# A nanobody against a LamG domain-containing protein

The target is a LamG domain-containing protein from Chloroflexota, and the sequence here may be one domain of it.

Target sequence: MDSTPPTATPPPSDTPPPTPTIVWFPPSATPTLRTIATHTAVPEMSPGIGAILFSDDFSDDSAWDTAVSDQGSAAISRSRLTLAAQPGVYLVSMNREATFGDFYAEITARPSLCRGDDSYGVIIRSTGDTFYRFTLTCSSMISAERIKSSVRLLMQEPIPSGDAPPGAPGEVRIGIWAAGNEMRLFLNGRFQFGINDPSSPDGAFGVFARGAGDTPVSVTFSDFIVYDVAYVAPTRTPQP

The site spans strands carrying Y90, L91, V92, M94, I123, F131 and R152, along with loops carrying D65, Q71, R96, G128, D129, S149 and S150.

Starting binder, a 112-residue nanobody: EVQLVESGGGLVQAGGSLRLSCVASGITLSFSFIAWYRQPPGNERDWVATIGINSAEYADSVKGRFTVSRDNAKNTLYLQMNSLEPEDTATYYCWDIFNEIWGQGTLVTVSS

Predicted starting complex, target first:
Amino acid sequence: MDSTPPTATPPPSDTPPPTPTIVWFPPSATPTLRTIATHTAVPEMSPGIGAILFSDDFSDDSAWDTAVSDQGSAAISRSRLTLAAQPGVYLVSMNREATFGDFYAEITARPSLCRGDDSYGVIIRSTGDTFYRFTLTCSSMISAERIKSSVRLLMQEPIPSGDAPPGAPGEVRIGIWAAGNEMRLFLNGRFQFGINDPSSPDGAFGVFARGAGDTPVSVTFSDFIVYDVAYVAPTRTPQP
Amino acid sequence: EVQLVESGGGLVQAGGSLRLSCVASGITLSFSFIAWYRQPPGNERDWVATIGINSAEYADSVKGRFTVSRDNAKNTLYLQMNSLEPEDTATYYCWDIFNEIWGQGTLVTVSS
């Protein structure tokens, strides 16, 4: 190290094993083929995004709810917001600095302890009595609910998603597009589902973690960005 | 077991003040999002106010007259109600938003 003895000779002459295809740069493409319309959920479901409305790299702790108790913690450290909860505990941290109506928001989630039906995700357009909750479980299920005046309505039944990490350790970039009455979930830039509801067109953004089993849950959140948006109608997603 | 118990209701003249309490057990109030709801006689429950970890929200009908606060050492939430009006007559409930637990309620009657 400091004393990696050799001054930087190029790698030794031993031949590395046959280089696999550069799979982590797939598709290496060179797709200059604009005429092939065979792929991409992305262009068909891309959010129409504009200027940044709000961002938080979690370098200080002034913008989010924090608390520590024997049942869990919501704490900011090392540019991350960590929600850690004992079994059966449901922990939420709301952003206190801004509310959003029409927006595209992204936040990175990294479960470090999360098993089975343990869950995490985001809360949007939260008022004192109404909010929407977008949920990922550590069994790779995704769903959405509206809570309004103490009544829970399932807006999207749980469905499997290959983009939701199957537990810990994992990492996912959660995106929420909201314009007018429509709200869409993206994971790692890929569209998952949309819901439609007029009940709360504006409100706060939050994150949550919930322990469902007999072990703790721990999820870190980082790199929160919110963009202004223009409405973009979704292209039909192929049916299952 | 999570439990919420309201107290402090009673009869009060219009223009008067009253403070309600909601004592929590089985949950740590400093983590909790607790709402006050009220149910006027013969009517549906109406949202009154919500207190979260660091902030509070109020229904328009009570803004400026009602204030929520908490005492984490006593695990107790308060609703301070000032400038009471006959339409504030209701049974008042506290409700843990995320655990979905209701208290049993406390009756407030505001006479004209």

Numbering runs sequentially along each chain and follows no antibody scheme. Every structure and every gain, loss or lack of effect described here is computed, not measured. All substitutions are in the binder, and each design is compared with the template, the best design up to that point.

## CDR3 and its partners

Judge the F98→L design: does predicted binding to the target drop?

Result: Yes, it drops. In the template, F98 of CDR3 rests against the target's Y90, V92, I123 and F131. With leucine, the model finds no reliable binding pose. Leucine is still hydrophobic, but it is smaller and lacks a flat ring, so it probably fills this aromatic and aliphatic patch less well.

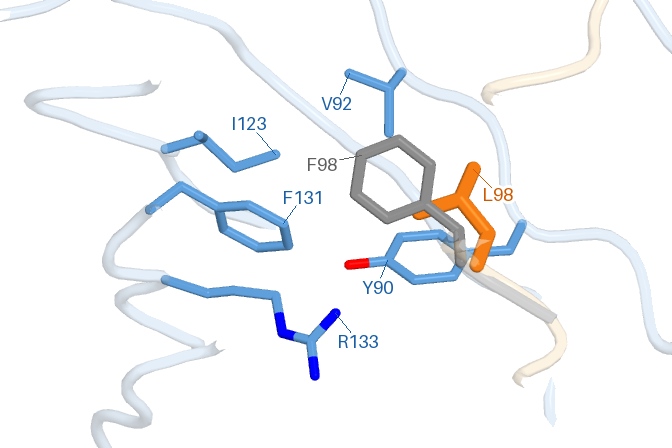
F98→L overlaid on the template near target Y90, V92, I123 and F131, with the old side chain gray, the new one orange and target residues blue. The close-ups each come from a single predicted structure, whose polar contacts are dashed; the text goes by what most predictions agree on, which may be fewer bonds.

Should we expect E57→Q + F98→Y to leave binding intact, or change it?

Result: Change it, much for the worse, in the prediction. No dependable pose emerges. E57 of CDR2, which lies against target G128, loses its charge, while F98 gains a hydroxyl that may be costly to bury in a greasy patch. Either could be responsible.

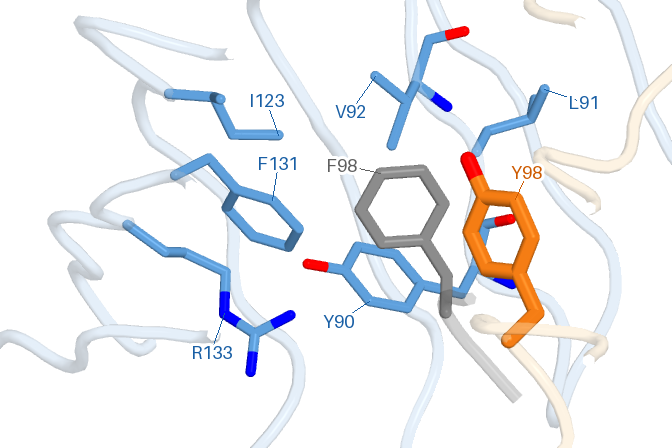
F98→Y overlaid on the template near target Y90, V92, I123 and F131.

## CDR1, CDR2 and the salt bridge

How does predicted binding shift, if at all, with F31→V + F33→M + N54→W?

Result: It shifts sharply downward, and the binder cannot be placed with confidence. In the template's CDR1, F31 covers target A67, S69 and L91, and F33 covers V92 and M94. N54 of CDR2 meets the target's D65 and R96. The design removes both CDR1 rings and puts a bulky one beside charged residues, and these effects cannot be separated.

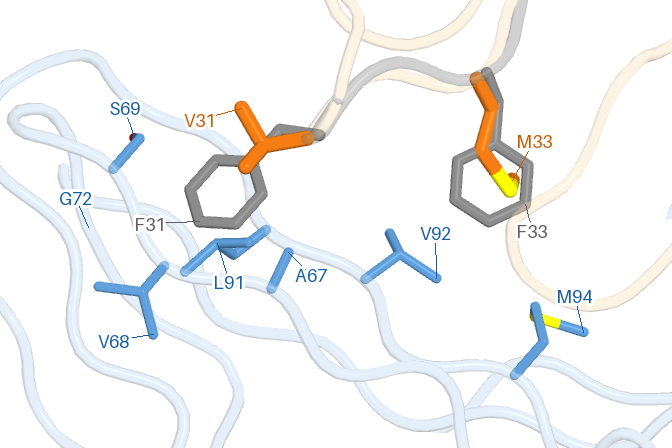
F31→V + F33→M overlaid on the template near target A67, S69, L91, V92 and M94.

Does T28→R + F31→I + E100→G affect how the binder binds the target?

Result: It seems to: predicted binding weakens greatly, leaving no trustworthy pose. T28 of CDR1, which touches target S69, becomes long and positive, and F31 loses its ring. Glycine cannot keep the salt bridge from E100 in CDR3 to target R152. That loss is a plausible cause, though it is not tested alone.

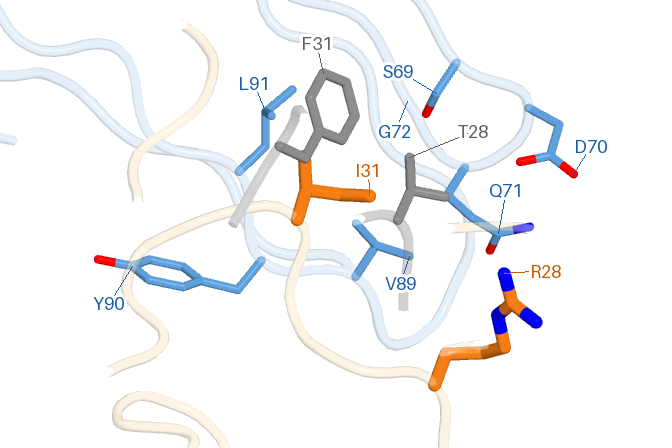
F31→I + T28→R near target S69, Q71 and L91.

How does F33→P alter the way the binder recognises the target?

Result: Predicted recognition worsens. F33 sits on target V92 and M94, whereas proline makes no lasting contact. The pose shifts, and binder N54 loses touch with target R96. Proline probably cannot reach the hydrophobic surface, and it may also distort the backbone.

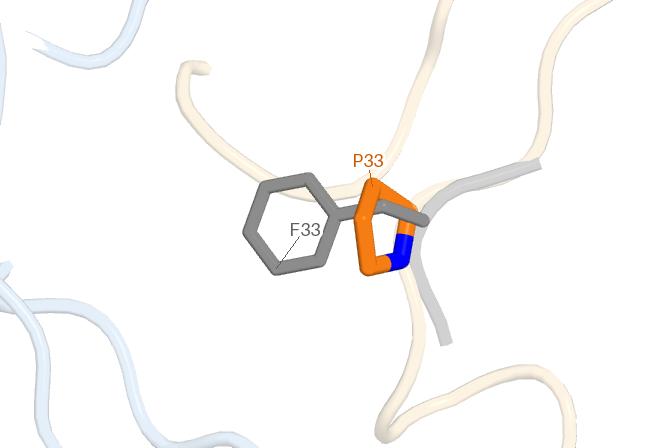
F33→P, with the old binder laid onto the new pose and no target residue close enough to draw.

Judge N54→Y + E100→Q: does predicted binding drop?

Result: Yes, steeply, and no convincing pose remains. Tyrosine may crowd the space that N54 occupies beside target D65 and R96. Glutamine keeps the length of E100 but lacks the charge that pairs with target R152. Both positions have now been changed in more than one losing design, though never alone.

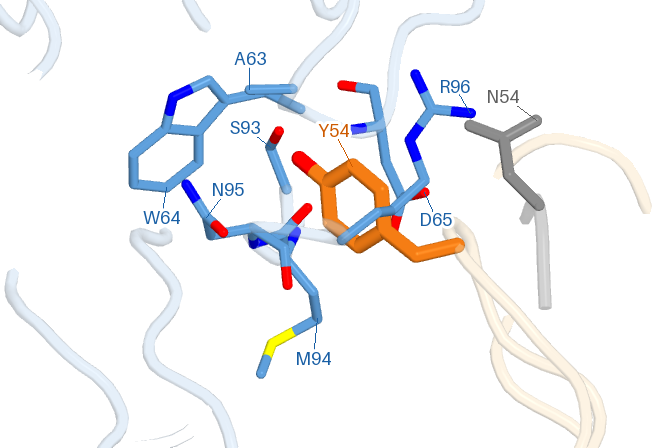
N54→Y overlaid on the template near target D65, M94 and R96.

Should we expect G26→I + F31→V to leave binding intact, or change it?

Result: Change it, for the better, according to the model. In CDR1, G26 only grazes target Q71, and I26 has no persistent contact. V31 keeps the contact with target L91 but gives up those F31 makes with A67 and S69. Framework residue Y37 gains a hydrogen bond to target D129.

Position 31 evidently does not need a ring, which suggests that the earlier design containing V31 suffers from its other substitutions. The contacts do not show which substitution brings the gain here. Both enter the template.

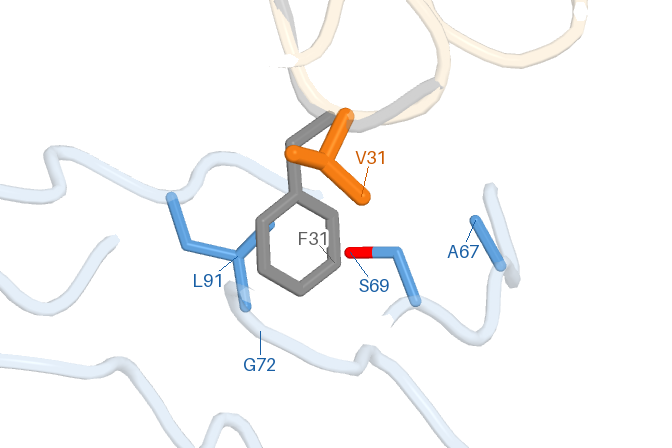
F31→V near target A67, S69 and L91, with the old binder laid onto the new pose.

How does predicted binding shift, if at all, with F33→W + I34→M + S55→T?

Result: It shifts upward. W33 lies on target V92 and M94 as phenylalanine does, and its larger ring may cover them more fully. Position 34 has no stable target contact before or after. In CDR2, S55 merely brushes target D65, while T55 settles against R96. The hydrogen bond from binder Y37 to target D129 disappears, so a gain does not require it. No single substitution can take the credit, and all three join the template.

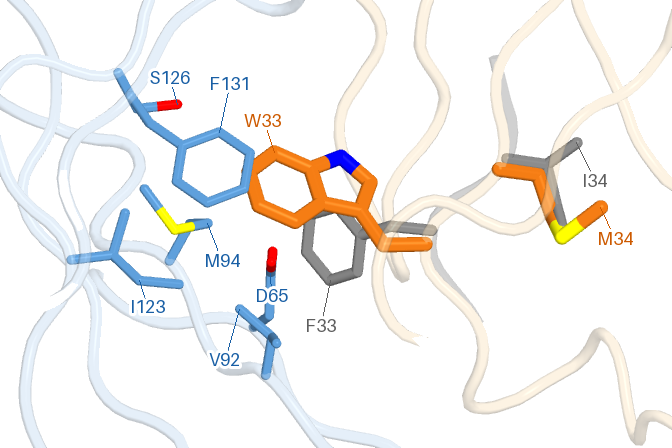
F33→W + I34→M near target V92, M94 and F131.

## The hydrophobic contacts of CDR3 and CDR1

Does F98→L affect binding when made on this template?

Result: It seems to: predicted binding weakens greatly. F98 still rests on target Y90, V92, I123 and F131, and leucine again leaves the model without a reliable pose. The same single substitution loses on two templates, which is good evidence that this patch prefers the phenyl ring.

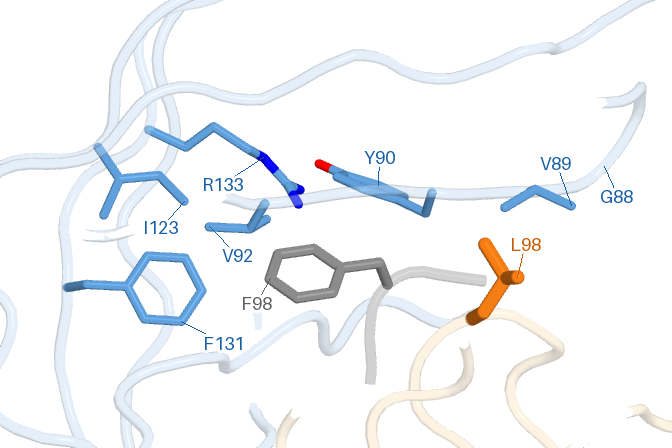
F98→L near target Y90, V92, I123 and F131.

How does V31→Y + T50→S alter recognition of the target?

Result: Predicted recognition becomes much worse. V31 touches target L91, but Y31 lies against A67 instead. In CDR2, S50 keeps both the packing and the backbone hydrogen bond that T50 makes with target G128. Binder E57 loses a hydrogen bond to that same backbone, while Y37 regains its bond to target D129. Leaving L91 may be the main cost, though a contribution from serine cannot be excluded.

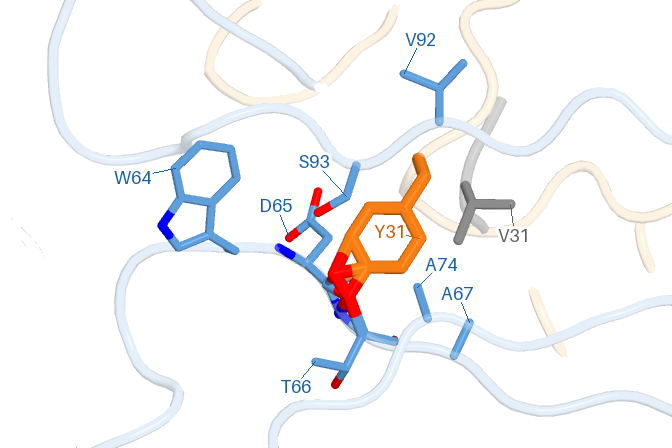
V31→Y near target D65, A67 and V92, with the old binder laid onto the new pose.

Judge V31→I: does predicted binding drop?

Result: No, it climbs markedly. Isoleucine keeps valine's contact with target L91 and also reaches Q71, and binder N54 gains a hydrogen bond to target D65. One extra carbon on a similarly branched side chain apparently gives a snugger fit. This gain belongs to a single substitution, and it suggests that the earlier design containing I31 is held back by its other changes or its different template. I31 is carried forward.

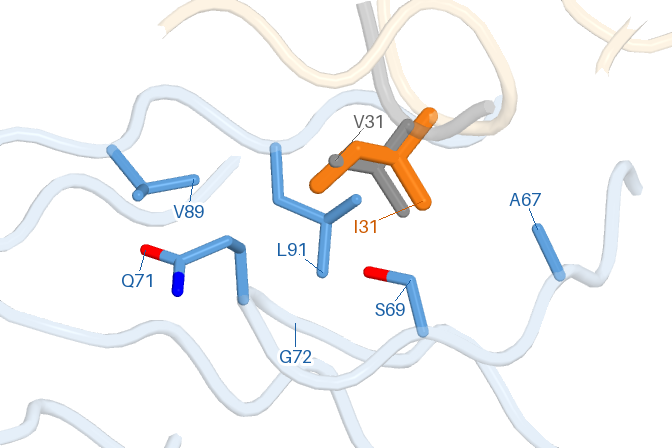
V31→I near target S69, Q71 and L91.

## Around the CDR loops

Should we expect S30→G + G52→S + I97→T to leave binding intact, or change it?

Result: Change it, for the worse, by the model's estimate. S30 of CDR1 skims target A67 and S69, and glycine skims only A67. Position 52 in CDR2 goes from no steady contact to a faint one with target D65. T97 in CDR3 still meets target F131, but offers that ring less hydrophobic surface than isoleucine does.

Elsewhere, binder W47 loses its hydrogen bond to the target's G128 backbone, E57 leaves G128, and N54 touches target D65 without hydrogen bonding. New contacts from binder Y37 to target D129 and from binder I53 to target T66 do not appear to compensate. The cause cannot be narrowed to one substitution.

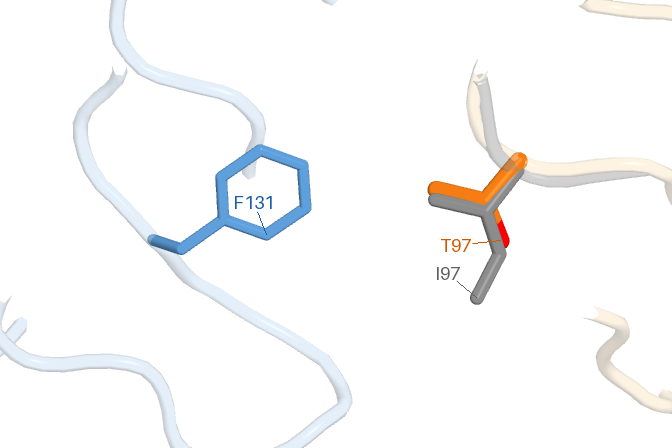
I97→T beside target F131.

How does predicted binding shift, if at all, with I31→S + I97→S + F98→T?

Result: It shifts far downward, and the binder adopts a different pose. I31 leaves target Q71 and L91, with serine only grazing V68. I97 and F98 abandon the patch around target F131: S97 brushes S73, T82 and A84, and T98 rests on A75. Small polar side chains probably leave too little hydrophobic surface to hold the original site.

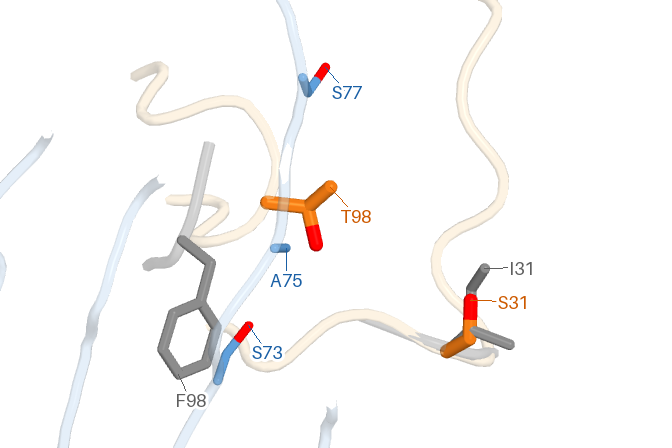
F98→T + I31→S with target S73, A75 and S77, and the old binder laid onto the new pose.

Does S30→G + A56→T affect how the binder binds the target?

Result: It seems to: predicted binding weakens greatly and the pose shifts. Position 30 again loses its faint contact with target S69, and position 56 in CDR2 has no steady target contact either way. Yet the hydrogen bonds from binder W47 to target G128 and from binder N54 to target D65 both vanish. Direct contacts explain little here. Both designs with G30 lose these bonds, so a looser CDR1 is a possible but unproven cause.

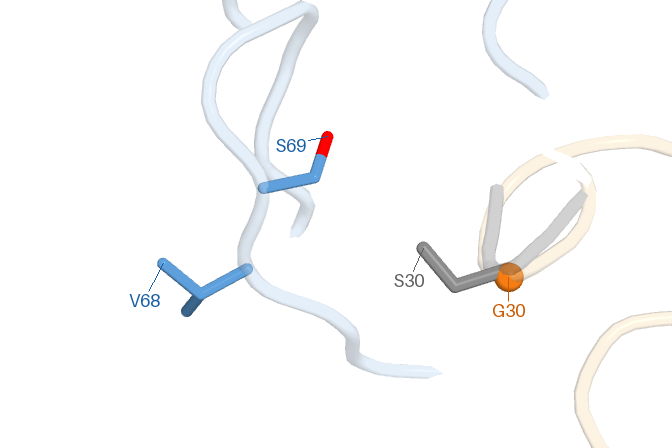
S30→G near target V68 and S69.

## The whole interface

The best design carries G26→I + F31→I + F33→W + I34→M + S55→T. It is predicted to bind far better than the start, and its interface is modelled with confidence.

Final sequence: EVQLVESGGGLVQAGGSLRLSCVASIITLSISWMAWYRQPPGNERDWVATIGINTAEYADSVKGRFTVSRDNAKNTLYLQMNSLEPEDTATYYCWDIFNEIWGQGTLVTVSS

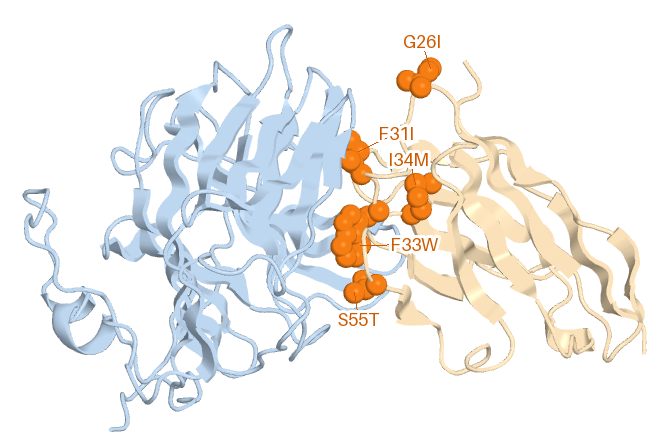
The final complex, with the target pale blue, the binder pale orange and side chains that differ from the start as orange spheres.

The predictions favor hydrophobic side chains fitted to the target's strands. The clearest preferences are phenylalanine at binder position 98, against target Y90, V92, I123 and F131, and isoleucine at 31, against target L91 and Q71. A large aromatic at 33 suits target V92 and M94, and isoleucine at 97 is worth keeping beside target F131.

Around these, the favored design pairs E100 with target R152, N54 with target D65 and R96, and T55 with target R96, though none is tested alone. Binder W47 and T50 hydrogen bond to the target's G128 backbone, while binder Y37, W95 and W102 gather around target S150.

The predictions argue against leucine at 98 and proline at 33. On weaker evidence from combined substitutions, they also disfavor tyrosine at 31 or 98, small polar residues at 31, 97 and 98, bulky rings at 54, glycine at 30 and loss of the negative charge at 100.